Student: The target is a DUF2513 domain-containing protein from Bacillales, possibly just one domain of it: MIDVNAMKERKKIRLEILEQLYNLHFVAPTQNNCLISKINELYGERNSEKHLAYHYLVTSGYINIDNMDDSVAVSITATGIDYVESYYEKKKDLKAQVLKMNCTPSSRQWK

The starting design is a 93-residue minibinder: SELEAELARAEAELNALMNRAEAYLNEQGIFINPDLENTADGFIDYIDMAVKFGRRQARRRGAPQPDPELERLYREFKRRRRRVKRLRRRLAA

Predicted complex (target, then binder):
Amino acid sequence: MIDVNAMKERKKIRLEILEQLYNLHFVAPTQNNCLISKINELYGERNSEKHLAYHYLVTSGYINIDNMDDSVAVSITATGIDYVESYYEKKKDLKAQVLKMNCTPSSRQWK
Amino acid sequence: SELEAELARAEAELNALMNRAEAYLNEQGIFINPDLENTADGFIDYIDMAVKFGRRQARRRGAPQPDPELERLYREFKRRRRRVKRLRRRLAA
Repeated sequence: MIDVNAMKERKKIRLEILEQLYNLHFVAPTQNNCLISKINELYGERNSEKHLAYHYLVTSGYINIDNMDDSVAVSITATGIDYVESYYEKKKDLKAQVLKMNCTPSSRQWK
Repeated sequence: SELEAELARAEAELNALMNRAEAYLNEQGIFINPDLENTADGFIDYIDMAVKFGRRQARRRGAPQPDPELERLYREFKRRRRRVKRLRRRLAA
């Protein structure tokens, strides 16, 4: 039996990841915009819902993950971009969602 | 005290350097995971990953040198971080 609540949560997680990477793709005037991260910071625990979401997005061709030993560089593909834009075109009742990067302004107060 | 003033200046200089390095990386399309610890220790991990990523991309393109400006910022960051740590140690003694 398919758990409908779990299904909805999994779809939400995948969309949130794609939205983040979509926004990053257009921030800088380059074509190689990526998020760099340690593996454990990006995925969390092995086989967590977030880890499974990244696996799904890679397998579907929506994102690229470039592995570098204990870290990764993650970027959205053209197919992923098309998916995000199609999703928002179908949801016409959504206000223009301000897709914000999770990054703070460049004037951080580093500890 | 004079030591406290020197430490404050060194911390401000380190913070400004980290902001400049992050801005430079963002211009190159390299973005930090927002969950990264907001400290100089977290920043050393970030710039370390960025240097490694740049070297990998340069090898893929067959370029002889990745990014000398990023390598320079990394060396400068490490130097300034050591100075701040030294001053903090003196103040705590």

How does it sit?

Tutor: All structures and binding effects here are computed, with nothing measured in an assay. The binder's short strand pairs its backbone with target C34 and I36, while its F31 rests against target L24, V27, N33 and L35. On the binder's second helix, M49 and F53 cover a patch around target C34, I36 and M68, flanked by salt bridges from D45 to target K38 and from R56 and R60 to target D66. The first helix and a loop hold the target's tail around W110.

Student: Mutations always name binder residues. What does F53D+R56L do? F53 covers target C34, M68 and A73, and R56 engages target D66, N67 and M68.

Tutor: It is predicted to weaken binding greatly, and no reliable pose emerges. Putting a charge on a greasy patch and removing a salt bridge could both hurt.

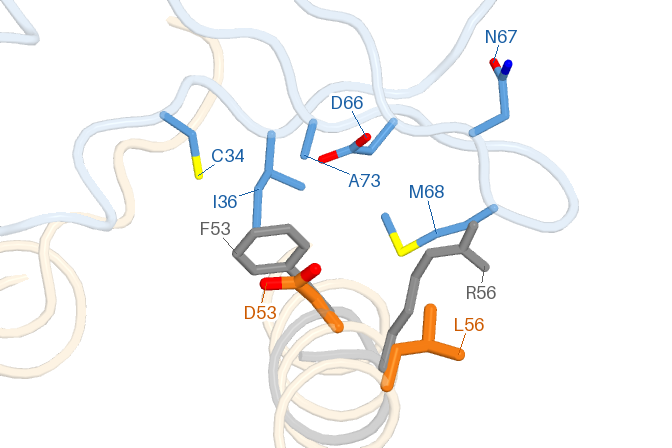
F53D+R56L beside target C34, D66 and M68, with old side chains gray, new ones orange and target residues blue. These views use one predicted model apiece and draw its polar contacts as dashes; the text goes by what most predictions agree on, which may be fewer bonds.

Student: What about E22D+F53Y? E22, on the first helix, forms a salt bridge with target R108, and F53 lies on that patch.

Tutor: The modelled interface improves, making this the current lead. Y53 keeps the ring's contacts and adds target I36, while D22 only grazes the tail. The extra packing may explain the gain, though neither mutation is isolated.

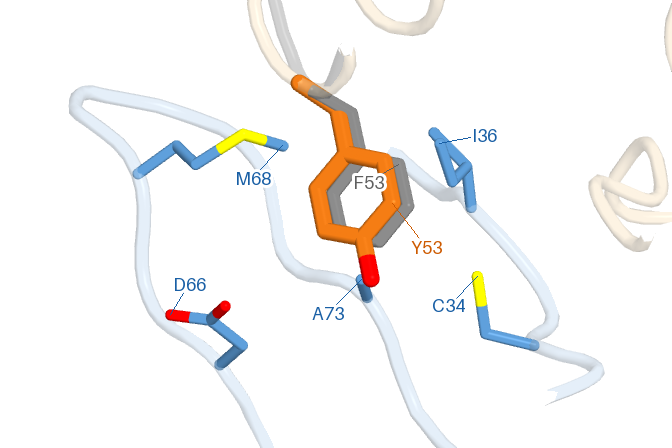
F53Y among target C34, I36, M68 and A73.

Student: And L25V+L36A? L25, on the first helix, has no lasting target contact, and loop residue L36 brushes target E41 and R108.

Tutor: Predicted binding is about the same, so the lead stays. The smaller residues behave much like the old ones, suggesting that neither leucine contributes much to the interface.

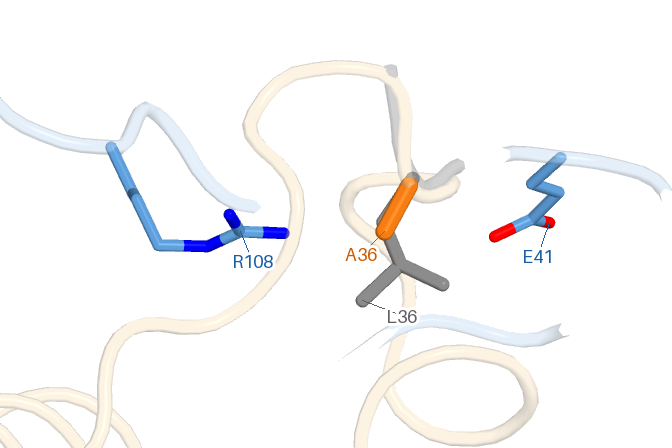
L36A near target E41 and R108.

Student: How does N15A+N38P fare? Helical N15 touches target W110, as does loop residue N38, which also hydrogen-bonds to target R108, Q109 and K111.

Tutor: The modelled interface holds level, and the candidate is set aside. A15 touches target K111, and P38 keeps only the backbone bond to it. New contacts from binder N19 and D22 to target W110 may compensate.

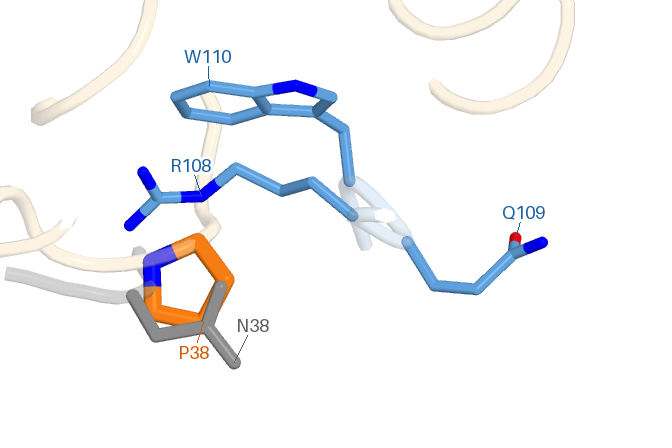
N38P beside target R108, Q109 and W110.

Student: Take N33L+R56P. Binder N33, just past the strand, hydrogen-bonds to target I36 and S37, and R56 pairs with target D66.

Tutor: This is expected to be a much weaker binder, and it cannot be placed with confidence. Proline probably disturbs the helix besides removing the charge, and leucine's side chain cannot hydrogen-bond.

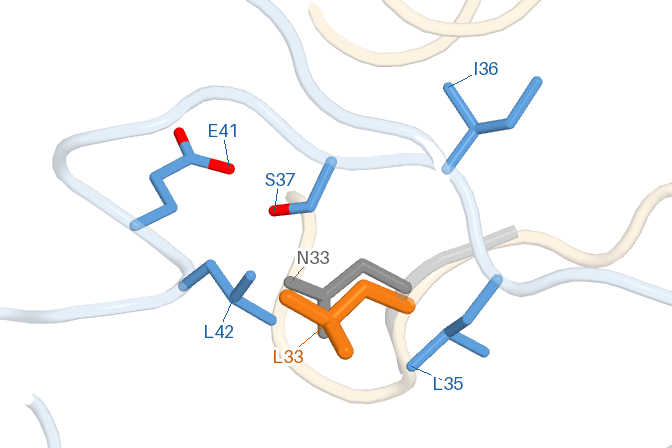
N33L near target L35, I36 and S37.

Student: What of N26L alone? N26, on the first helix, skims target A28.

Tutor: The modelled interface deteriorates. L26 settles against target V27, but binder F31 loses its contact with target N33, so the leucine may unsettle its neighbour's fit.

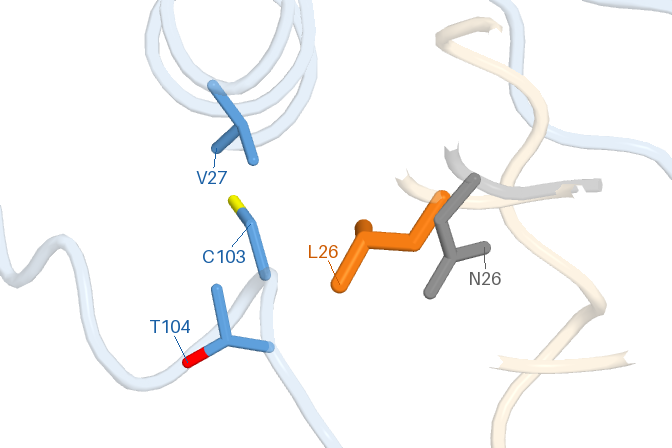
N26L with target V27, C103 and T104.

Student: And N19E+T39S? N19, on the first helix, touches target S107 and hydrogen-bonds to target R108 and W110. Loop residue T39 leans on target K111.

Tutor: Expected binding hardly changes, and the lead is kept. E19 loses steady contact, S39 only brushes the tail, and binder N38 loses its backbone bond to target K111. These particular tail contacts seem dispensable.

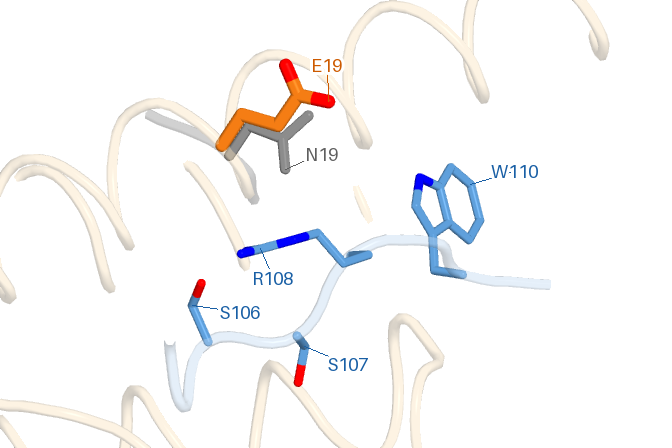
N19E near target S107, R108 and W110.

Student: What happens with Q28T+F31W? Q28 ends the first helix, just reaching target T30, and F31 sits against target L24, V27, N33 and L35.

Tutor: The pair is predicted to weaken binding. T28 stays peripheral, while W31 keeps the strand pairing and spreads to target Q20, N23, C103 and T104, leaving target N33. Broader contact evidently need not mean a better fit.

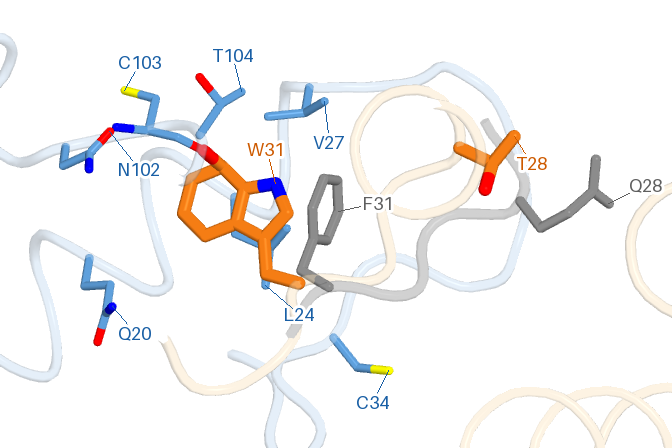
Q28T+F31W with target Q20, L24, V27 and C103.

Student: Y46F removes a hydroxyl on the second helix. In the current lead, Y46 has no steady target contact. Does it matter?

Tutor: It is predicted to strengthen binding and joins the lead. F46 only grazes target I36, and binder N33 loses its backbone bond there, so contacts don't explain the gain. Perhaps a less polar ring suits the edge of the hydrophobic patch.

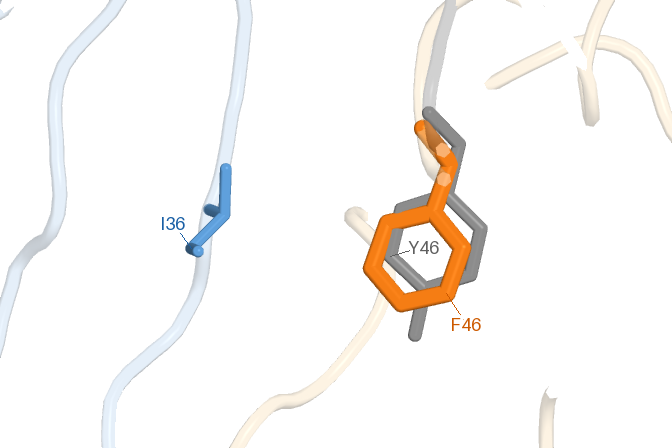
Y46F beside target I36.

Student: Then F31L+L36N? F31 now contacts target L24, V27, N33 and C34, and L36 lightly touches target E41.

Tutor: A weaker binder is expected. L31 retains the backbone pairing but packs only against target L24 and L35. N36 gains hydrogen bonds to target S37 and K38, while binder M49 loses contact with both. The lost packing may outweigh the new bonds.

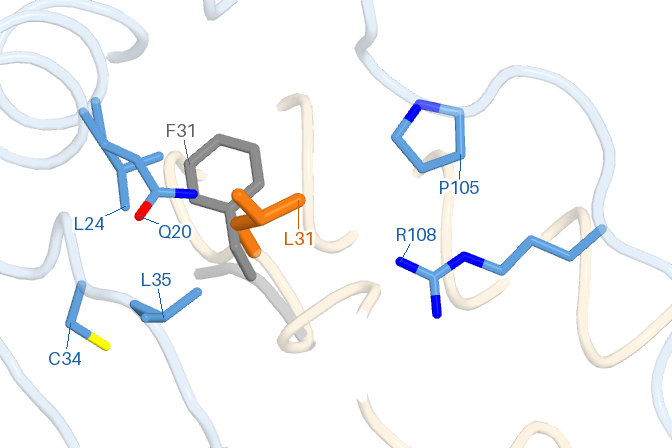
F31L near target L24, C34 and L35, with the old binder laid onto the new pose.

Student: How about F46D+R56A? F46 borders target I36, and R56 holds target D66, N67 and M68.

Tutor: The modelled interface deteriorates sharply. Neither new residue keeps steady contact with the target. Losing arginine's interactions and placing an acid beside a hydrophobic patch are both plausible causes.

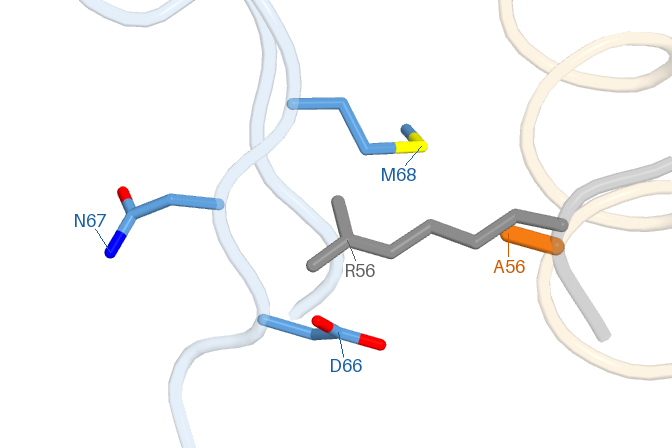
R56A beside target D66, N67 and M68.

Student: And F46Y+R82A? F46 brushes target I36, while R82, on the third helix, has no stable target contact.

Tutor: Predicted binding weakens. Neither replacement contacts the target steadily. This agrees with the earlier preference for phenylalanine at binder position 46, though R82A may contribute.

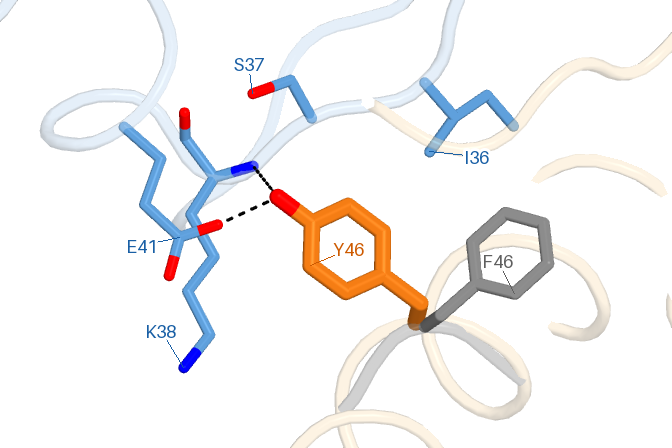
F46Y near target I36, S37 and K38, with the old binder laid onto the new pose.

Student: What does N33S+A63E do? Binder N33 touches and hydrogen-bonds to target S37, and loop residue A63 has no regular partner on the target.

Tutor: It is expected to give a far weaker binder. Yet S33 keeps the bond to target S37 and adds contacts with target L35 and I36, while E63 stays unengaged. The contacts leave this drop unexplained.

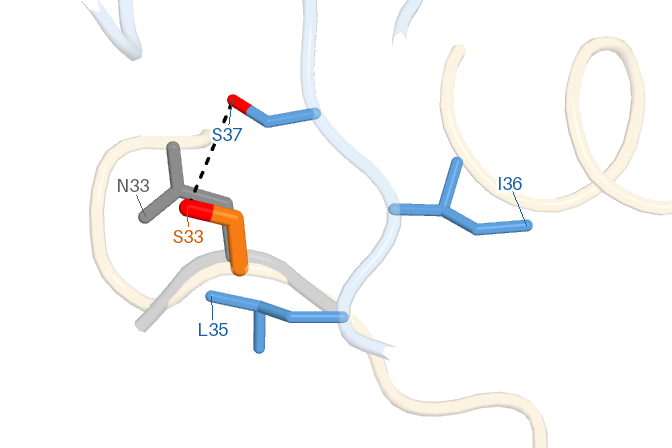
N33S with target L35, I36 and S37, with the old binder laid onto the new pose.

Student: Consider I30W+A50K. Strand residue I30 rests on target I36, which A50 grazes from the second helix.

Tutor: Predicted binding falls steeply, with no trustworthy pose. A bulky ring and a long charged chain may not fit where strand and helix close around target I36.

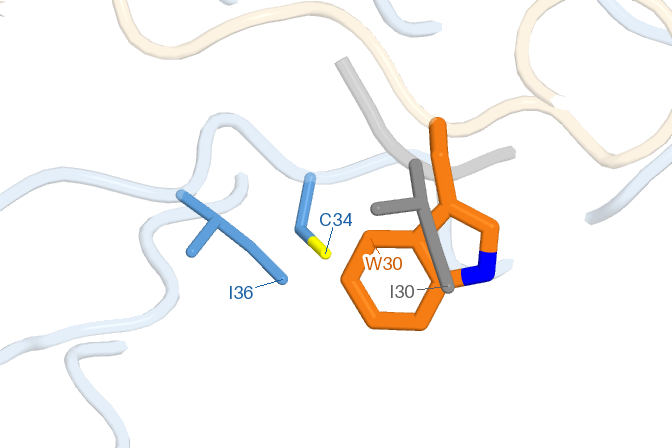
I30W near target C34 and I36, with the variant laid onto the earlier pose.

Student: And F31H+I32P, both in the strand? F31 contacts target L24, V27, N33 and C34, and I32 skims target L35 and I36.

Tutor: This is expected to be a stronger binder and becomes the current lead. H31 preserves the packing and backbone pairing and adds a hydrogen bond to target N33, while P32 touches only lightly. Binder D22 gains a salt bridge to target R108, and binder N33 regains its backbone bond to target I36. A polar ring may suit this partly polar site, and proline may stiffen the backbone, but their effects can't be separated.

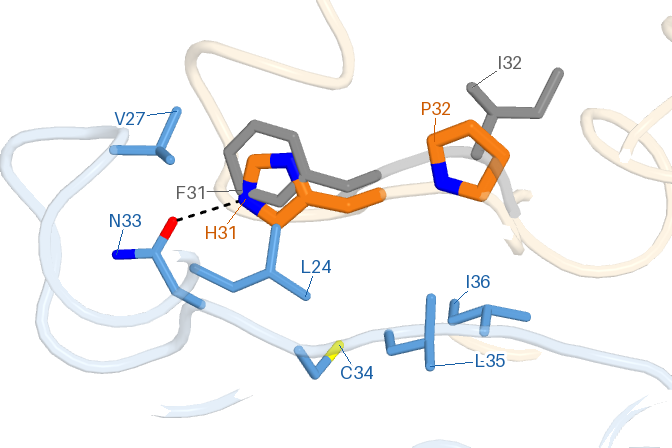
F31H+I32P with target L24, V27, N33 and I36, with the old binder laid onto the new pose.

Student: What about N26E+P34A? N26 brushes target V27 and A28, and loop residue P34 just reaches target Q20 and L35.

Tutor: Binding is predicted to weaken greatly, and the pose becomes uncertain. Such light contacts hardly explain that. The loop may need proline's rigidity, or the charge may sit badly near target V27.

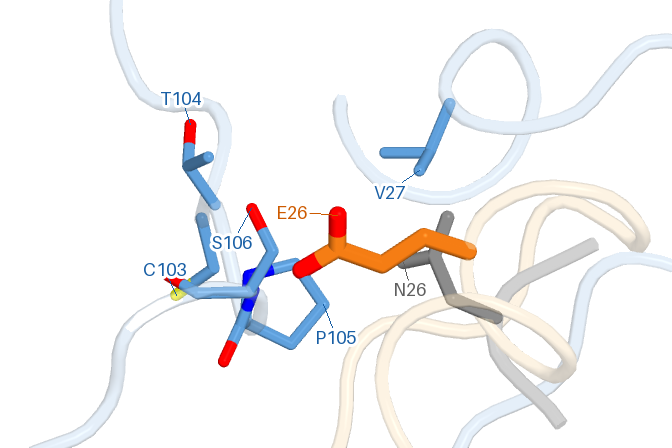
N26E near target V27, C103 and T104, with the variant laid onto the earlier pose.

Student: How does D22E+H31N turn out? D22 pairs with target R108, and H31 lies against target L24 and V27 while bonding to target N33.

Tutor: The modelled interface deteriorates badly, and the binder shifts. N31 loses the strand pairing and merely grazes target Q97, while E22 forms no salt bridge. Polarity without a ring may be insufficient at binder position 31, although D22E could share the blame.

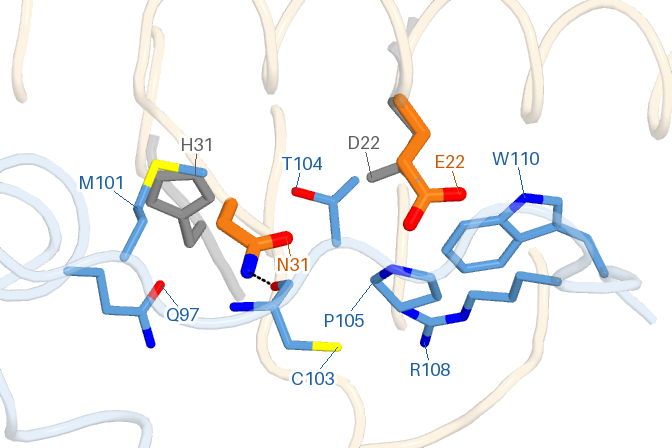
D22E+H31N with target Q97, R108 and W110, with the old binder laid onto the new pose.

Student: And H31L+R56M? H31 hydrogen-bonds to target N33, and R56 bonds to target D66 and N67 while touching target M68.

Tutor: A much weaker binder is predicted. L31 keeps the strand pairing and some packing, and M56 still lies against target D66 and M68, but both side chains lose their polar bonds. Nonpolar bulk apparently cannot replace them.

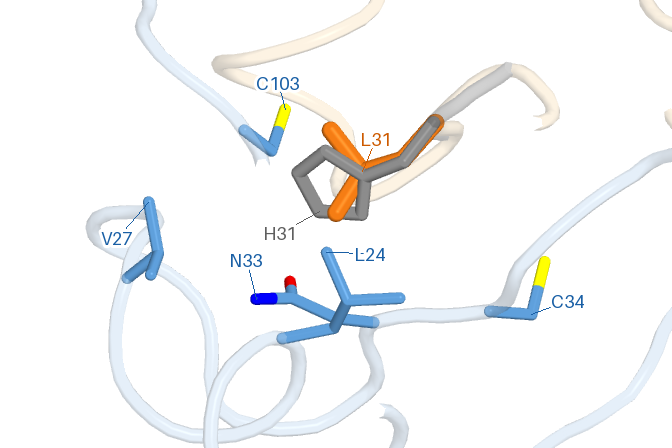
H31L among target L24, V27, N33 and C34.

Student: Which design is best overall?

Tutor: The one carrying E22D+F31H+I32P+Y46F+F53Y, predicted to bind far more strongly than the start: SELEAELARAEAELNALMNRADAYLNEQGIHPNPDLENTADGFIDFIDMAVKYGRRQARRRGAPQPDPELERLYREFKRRRRRVKRLRRRLAA

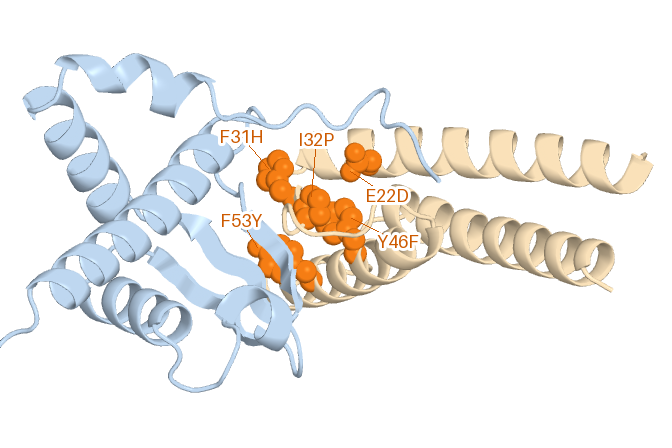
The whole final complex, with the target pale blue, the binder pale orange and side chains that differ from the start as orange spheres.

Student: So what does this target want from a binder?

Tutor: The predictions favor a short strand paired with target C34 and I36, with binder I30 against target I36 and a modest ring at binder position 31. Histidine, alongside P32, does best there, while candidates with tryptophan, leucine or asparagine fare worse.

On the binder's second helix they favor M49 and aromatic Y53 over the hydrophobic patch, F46 at its edge, and R56 facing target D66. Every candidate replacing R56 fares far worse, though each carries another mutation. Binder D45 and R60 supply flanking salt bridges. At the tail, binder M18 and F43 pack against target W110 and binder D22 pairs with target R108, while nearby polar contacts look more forgiving.

The predictions argue against charge or extra bulk crowding target I36 and against leucine at binder position 26. They also suggest caution in replacing binder N33 or P34, even when the contacts look minor or well preserved.